# Editing a nanobody against a clostridial acyl carrier protein

The target is an acyl carrier protein from Clostridia: MIFEEVRAQIAEVLAVNADEIKMNTRPIEDLNADSLDVVELSVAFERRYGLKLPEDELIDLDTVRDIVNYIERRLAAERAAVLKEMP

The starting binder is a nanobody (VHH): QVQLQESGGGLVQAGGSLRLSCKASGITSSIRRITWYRQAPGKERELVALINRTGFILTVDSVKGRFTISRDNVQNTVYLEMNNLKPEDTAVYYCNAYVRESREDYWGQGTQVTVSS

Folding the sequences together gives this model.
């Protein structure tokens, strides 16, 4: 499910057809994303997932799969932190 | 081929309002994103707000709640509504159009905004 959500956000931000986006798609090389597109994606993912996702970390990710894996790791870390703070 | 013309700048008292316009002409269907930047004297140009073709909007925190970006597709014009202006908003405001297929940026000439205390 994270892949489909990430695909939809990339399609919206880059104004491309979501069907063109696969796990091995590279937003910078294949879809001509620039550094400002990465800022837009960072904000979009932050809004979607309630995470702080630094754009300088996001820009270093190559494929959609890399982005999905990064988001999954961050969600797992955030959930672990919240459970630790519960009374 | 995209041309941009900014307008709507001027001198305003602190707490006042201005609306900037960025009118696009040429092959405007190729534009994927319109961005407002500003540059104060002696400072680097900084992002203010953007709107992309799908309607996605980003506004930086320093102006959030005070500035609103919008678009009129009939007039091919993007607006920056600036409210509760502060002296630190004094800058030349530029619009930029990004054409993703060609990876080209097009810039307007800029419009001066001066906010007096």
């Amino acid at each position: 499910m994270i892949f489909e959500e990430v695909r939809a956000q990339i399609a919206e931000v880059l104004a491309v057809n979501a069907d063109e986006i696969k796990m091995n798609t590279r937003p910078i090389e294949d879809l001509n994303a620039d550094s400002l597109d990465v800022v837009e994606l960072s904000v979009a993912f932050e809004r979607r997932y309630g995470l702080k996702l630094p754009e300088d970390e996001l820009i270093d990710l190559d494929t959609v799969r890399d982005i999905v894996n990064y988001i999954e790791r961050r969600l797992a870390a955030e959930r672990a932190a919240v459970l630790k703070e519960m009374p | 081929q995209v041309q941009l013309q900014e307008s709507g700048g001027g001198l305003v008292q602190a707490g006042g309002s201005l609306r900037l316009s960025c009118k696009a002409s040429g092959i405007t269907s190729s534009i994927r994103r319109i961005t407002w930047y500003r540059q104060a004297p002696g400072k680097e140009r900084e992002l203010v707000a953007l709107i992309n073709r799908t309607g996605f909007i980003l506004t930086v925190d320093s102006v959030k709640g005070r500035f609103t970006i919008s678009r009129d597709n009939v007039q091919n014009t993007v607006y920056l509504e600036m409210n509760n202006l502060k002296p630190e908003d004094t800058a030349v405001y530029y619009c930029n159009a990004y054409v993703r297929e060609s990876r080209e940026d097009y810039w307007g000439q800029g419009t001066q905004v001066t906010v007096s205390s």

The site on the target mixes acidic residues (E12, E20, E29, D34, D37, E40) with hydrophobic ones (V13, L14, A15, V16, L36, V39, V43) and the polar N17 and N32. Residues 15 to 17, N32 and D34 lie in loops, and the rest in helices.

All structures and outcomes here are model predictions, untested by experiment. Numbering is sequential along each chain, and CDR1 to CDR3 are the nanobody's binding loops. Each round edits the running best, initially the starting design.

## Round 1: E101R

Binder E101, in CDR3, only grazes target N32. What does reversing its charge do beside this acidic surface?

Prediction: The variant comes out behind and is dropped. The arginine cannot be placed with confidence, so contacts offer no explanation, but opposite charge alone is evidently not enough.

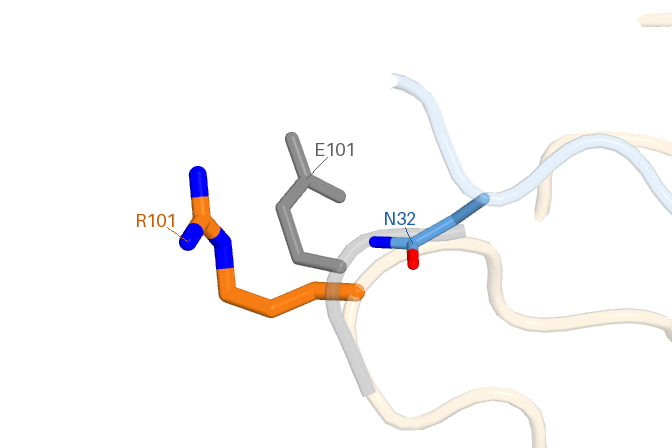
E101R near target N32, with the old side chain gray, the new one orange and the target's residues blue. Dashes in these pictures mark polar contacts in a single prediction; the text follows the consensus of the predictions, so the two can differ.

## Round 2: N52S

In CDR2, binder N52 hydrogen-bonds to target E40. How does the smaller serine compare?

Prediction: Serine comes out ahead, and N52S joins the running best. S52 keeps the bond to E40, and binder T54 now bonds to it too, while binder L50 stops packing against it. The shorter side chain may let both hydroxyls gather around the carboxylate.

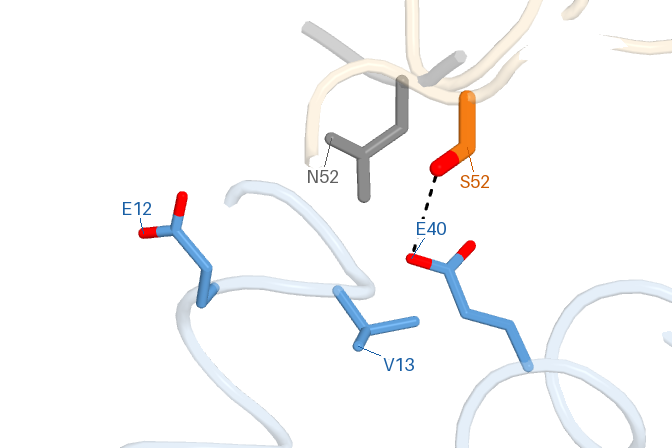
N52S with target E12, V13 and E40.

## Round 3: R33A

Binder R33, in CDR1, forms salt bridges with target D34 and D37 and rests against L36. What happens when it is trimmed to alanine?

Prediction: The design falls far behind, so R33 stays. The alanine has no reliable modelled position. A methyl group cannot pair with the aspartates, which probably explains the loss.

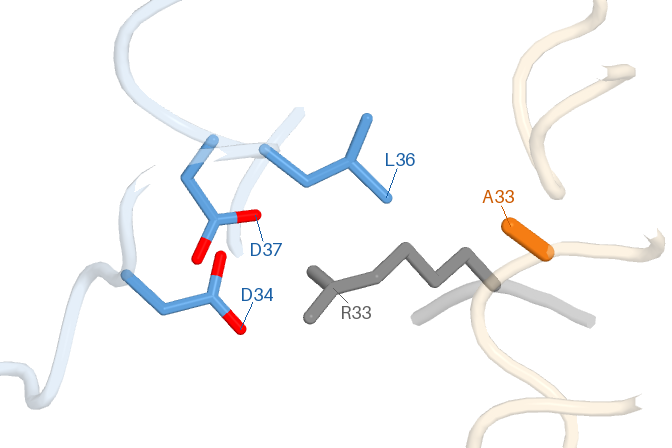
R33A with target D34, L36 and D37.

## Round 4: R32L

Binder R32, also in CDR1, hydrogen-bonds to the target backbone at L14, L31 and N32, lies against L14 and forms a salt bridge with D37. How does nonpolar leucine fare here?

Prediction: The two come out about level, and R32 is retained. Leucine only brushes target L14 and A15, and binder R103 loses its hydrogen bond to target N32. The arginine's bonds may barely repay the cost of stripping water from its charge.

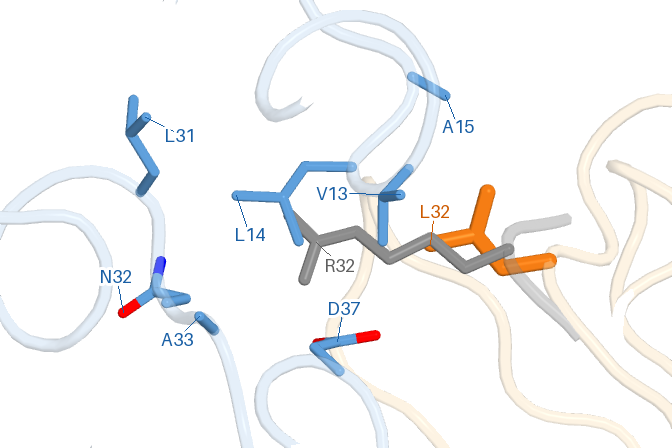
R32L with target residues including L14, A15, N32 and D37.

## Round 5: S30G

Binder S30 sits in CDR1 without any lasting target contact. Does the more flexible glycine make a difference?

Prediction: The result is roughly a tie, and the edit is not kept. Glycine makes no lasting contact either, consistent with a position outside the interface.

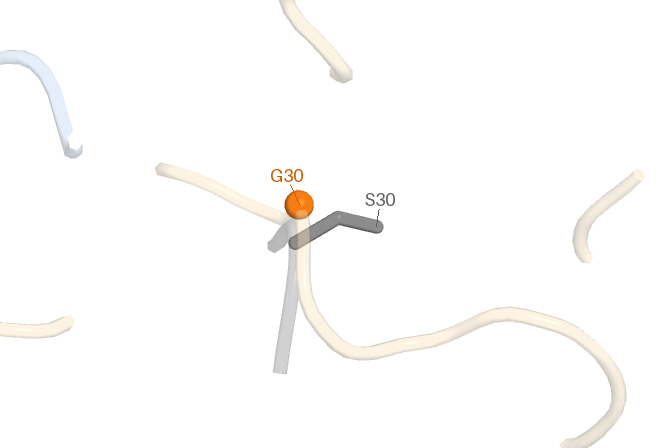
S30G, with no target residue close enough to draw.

## Round 6: E101Y

In the running best, binder E101 has no persistent partner on the target. What does a neutral, aromatic tyrosine do there?

Prediction: E101Y moves ahead and is carried forward. The tyrosine packs against target V16 and hydrogen-bonds to E20. The gain could come from these contacts or from removing a negative charge near an acidic surface.

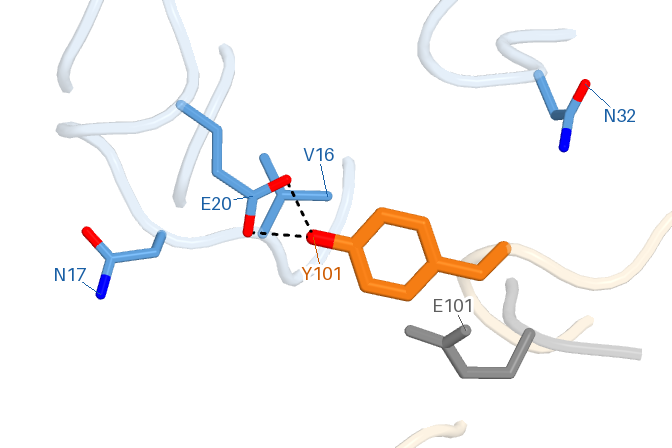
E101Y with target V16, N17, E20 and N32.

## Round 7: R32V

Binder R32 still reaches target D37 and the backbone of L14, L31 and N32. What follows from replacing it with valine?

Prediction: Valine comes out behind and is set aside. It makes only faint contact with target V13 and D37. Binder Y98 loses its bond to the target N32 backbone, and binder R100 shifts from target A15 to L14. Since leucine is tolerated, valine's short, beta-branched shape is a likelier cause than the missing charge.

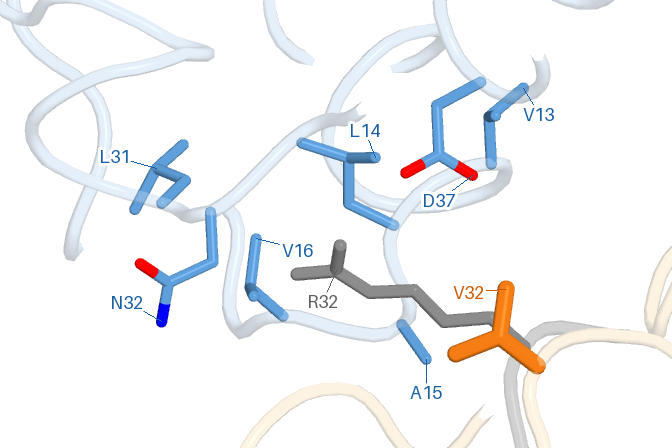
R32V with target residues including V13, L14, N32 and D37.

## Round 8: R33I

Binder R33 pairs with target D34 and D37 while touching L36. How does isoleucine, a bulky hydrophobic residue, do in its place?

Prediction: It lands far behind, leaving the running best unchanged. The model gives isoleucine no dependable placement. With both alanine and isoleucine faring badly, the salt bridges appear to be what matters.

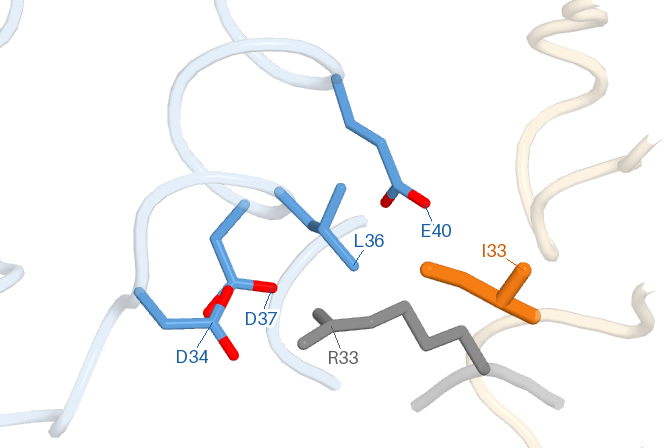
R33I with target D34, L36, D37 and E40.

## Round 9: R32Q

Binder R32 offers a charge to target D37 and hydrogen bonds to the backbone of L14, L31 and N32. What about glutamine, which is polar but neutral?

Prediction: Glutamine comes out ahead, and R32Q is kept. It hydrogen-bonds to the target V13 backbone and to D37, against which it also packs. Binder R100 trades its bond to the target A15 backbone for bonds to L14 and L31, while binder Y101 loses its bond to target E20. Glutamine may suit this spot by supplying hydrogen bonds that leucine and valine cannot, without arginine's bulk and charge.

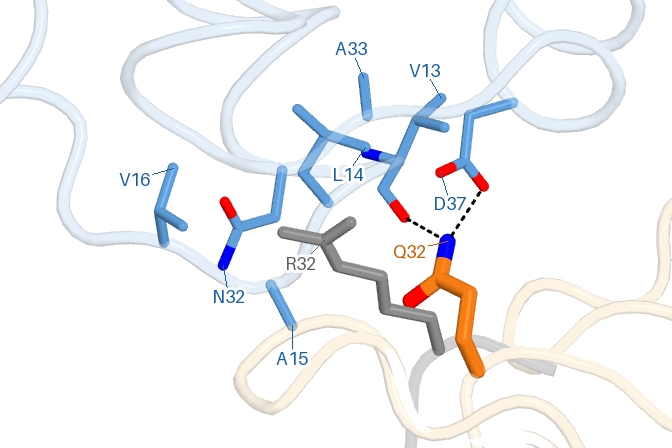
R32Q with target residues including V13, L14 and D37.

## Round 10: R100V

Binder R100, in CDR3, now bonds to the target backbone at L14 and L31 and lies against L14 and N32. Its own backbone also bonds to target N32. What does valine do here?

Prediction: The variant trails far behind and is discarded. Valine just skims target L14, and binder Y98, Y101 and R103 lose contacts with target D34, N32 and I28, respectively. The long arginine probably helps seat the whole loop.

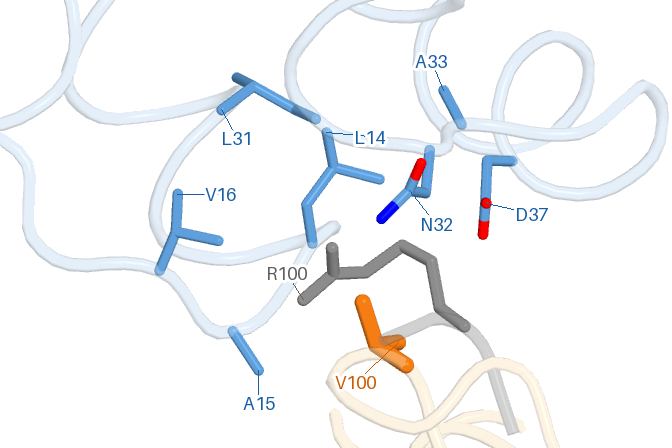
R100V with target residues including L14, L31 and N32.

## Round 11: R100P

Binder R100 engages target L14, L31 and N32. How does proline, which stiffens a loop, compare?

Prediction: Proline comes out behind, so R100 remains. It touches target L14, L31, N32 and D37 only lightly, and binder Q32 loses its bond to D37. Like valine, proline lacks arginine's reach and side-chain hydrogen-bond donors, a likely reason for both losses. The contacts do not settle why proline costs less.

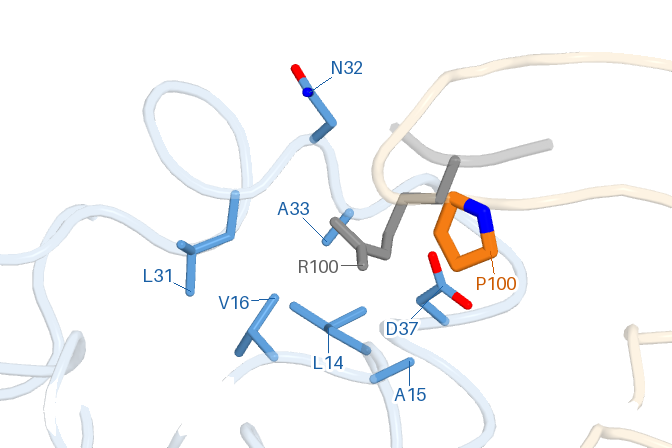
R100P with target residues including L14, L31, N32 and D37.

## Round 12: Y98K

Binder Y98, in CDR3, hydrogen-bonds to the target N32 backbone and leans on D34. What happens when lysine replaces the ring?

Prediction: Y98K pulls ahead and enters the running best. Lysine keeps both contacts and adds a salt bridge with target D37, plausibly the source of the gain. Elsewhere, binder Q32, R100 and Y101 gain packing on target L14, A15 and V16, respectively, while binder R53 and F56 give up some contacts.

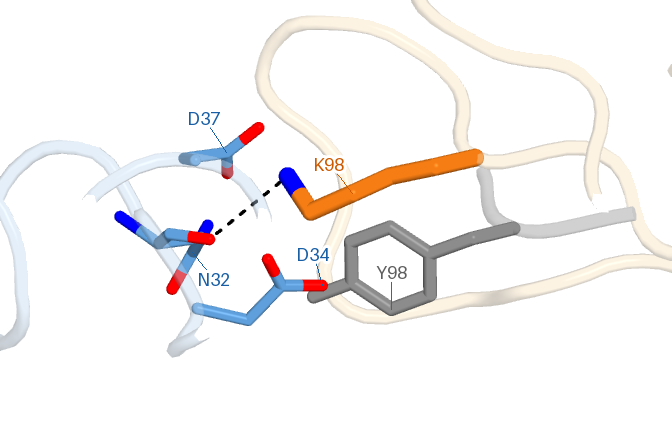
Y98K with target N32, D34 and D37.

## Round 13: T35M

Binder T35, in CDR1, is just within reach of target L36. How does a longer, hydrophobic methionine fare?

Prediction: It finishes behind and is not kept. Methionine engages L36 no more than threonine does. Binder K98 loses its salt bridge with target D37, and binder Y101 its bond to the target N17 backbone, so the added bulk may disturb CDR3.

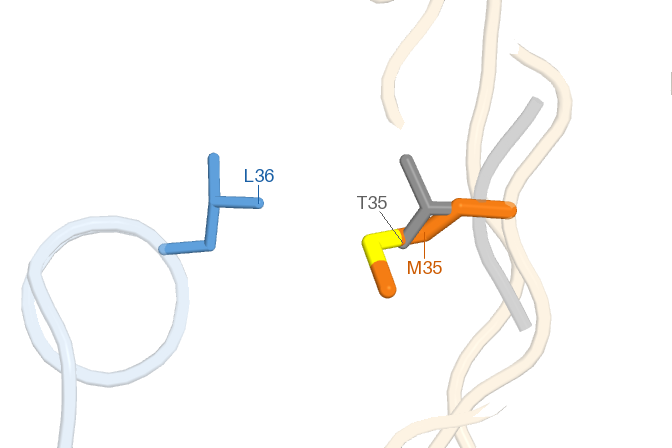
T35M with target L36.

## Round 14: R53L

Binder R53, in CDR2, now only brushes target A15. What does leucine change?

Prediction: The designs come out about even, and R53 stays. Leucine's contact with A15 is just as slight, suggesting a peripheral position. Binder R100 and R103 gain bonds to the target backbone at A15 and E29, with no evident benefit.

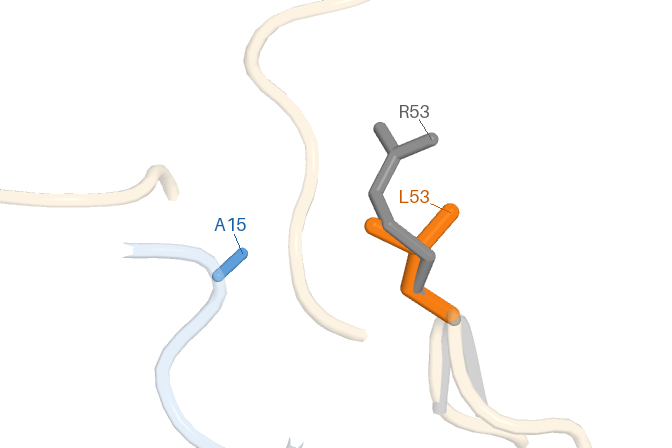
R53L with target A15.

## Round 15: Y101N

In the running best, binder Y101 packs against target V16 and E20 and hydrogen-bonds to E20 and the N17 backbone. How does the smaller asparagine compare?

Prediction: Asparagine draws about level, and Y101 is retained. The new side chain merely grazes target D30, L31 and N32, so the ring's contacts seem dispensable. Taken with glutamate and arginine, this suggests that being uncharged matters more here.

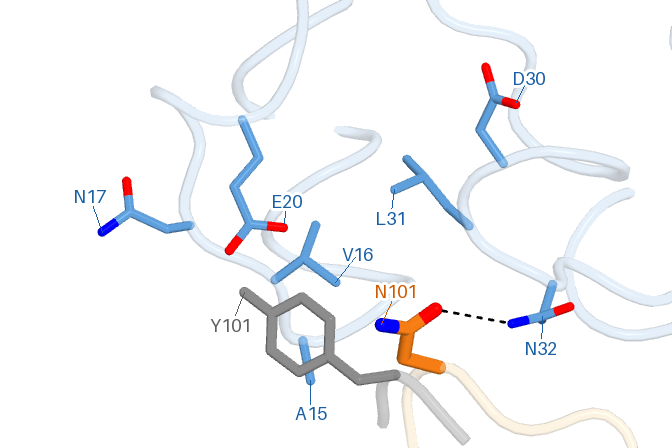
Y101N with target residues including V16, N17, E20 and N32.

## Round 16: R53I

Binder R53 has only its glancing contact with target A15. What is the effect of beta-branched isoleucine?

Prediction: Neither design comes out clearly ahead, so the running best stands. Isoleucine lightly touches target E12 and A15. As with leucine, there is probably too little contact for the side chain to matter much.

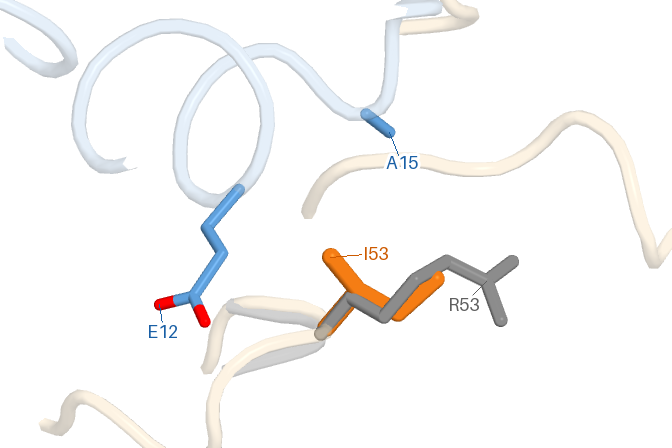
R53I with target E12 and A15.

## Round 17: F56Q

Binder F56, in CDR2, lies against target E40 and V43. What happens with polar glutamine in its place?

Prediction: The edit comes out far behind, and F56 stays. Glutamine still touches both residues, but probably covers this helical patch less well than a broad nonpolar ring. Binder K98 also loses its salt bridge with target D37, and binder Y101 loses contacts with target N17 and E20.

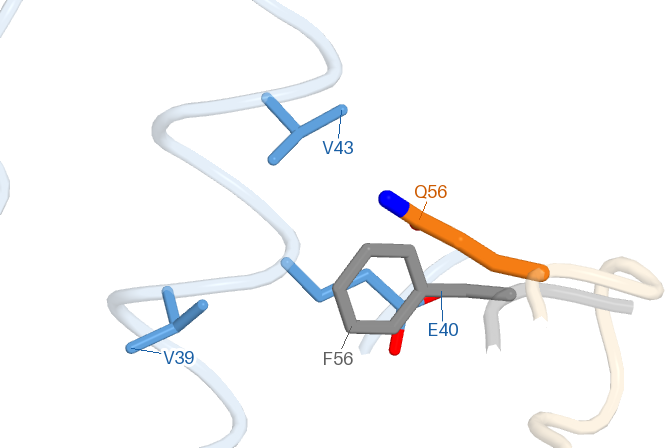
F56Q with target V39, E40 and V43.

## The overall best: R32Q+N52S+Y98K+E101Y

This design comes out far ahead of the start in the prediction, and its interface is modelled with confidence.

Its sequence is: QVQLQESGGGLVQAGGSLRLSCKASGITSSIQRITWYRQAPGKERELVALISRTGFILTVDSVKGRFTISRDNVQNTVYLEMNNLKPEDTAVYYCNAKVRYSREDYWGQGTQVTVSS

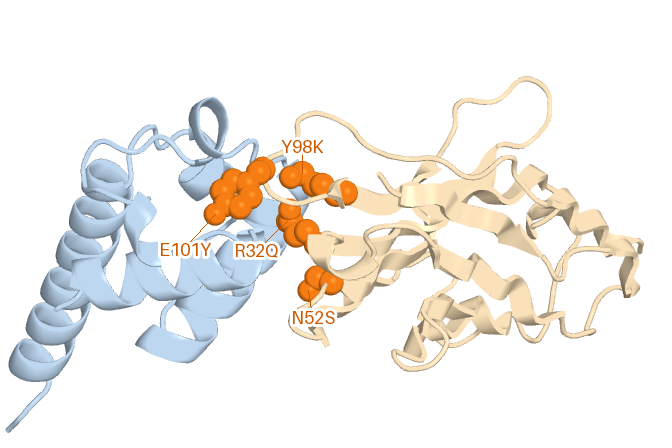
The final complex, with the target pale blue, the binder pale orange and the side chains that differ from the start as orange spheres.

## What this target wants from a binder

The predictions favor positive charge placed where it can pair with target D34 and D37, as binder R33 does with both and K98 with D37. They also favor arginine at binder position 100, which appears to support CDR3, although its partners vary and it packs only against target A15 in the final model.

Neutral hydrogen-bonding side chains do well nearby: binder Q32 toward target D37 and the V13 backbone, and the small hydroxyls of binder S52 and T54 around target E40. For packing, the predictions favor the ring of binder F56 over target E40 and V43, while binder L50 and framework L47 cover target L36. Binder position 101 does best uncharged, as tyrosine or asparagine, and positions 30 and 53 tolerate the edits tried.

The binder changes to avoid, according to the predictions, are nonpolar replacements for R33 or R100, glutamine for F56, valine at 32, methionine at 35 and arginine at 101. Even on this acidic target, added positive charge is expected to help binding only where it finds a well-placed partner.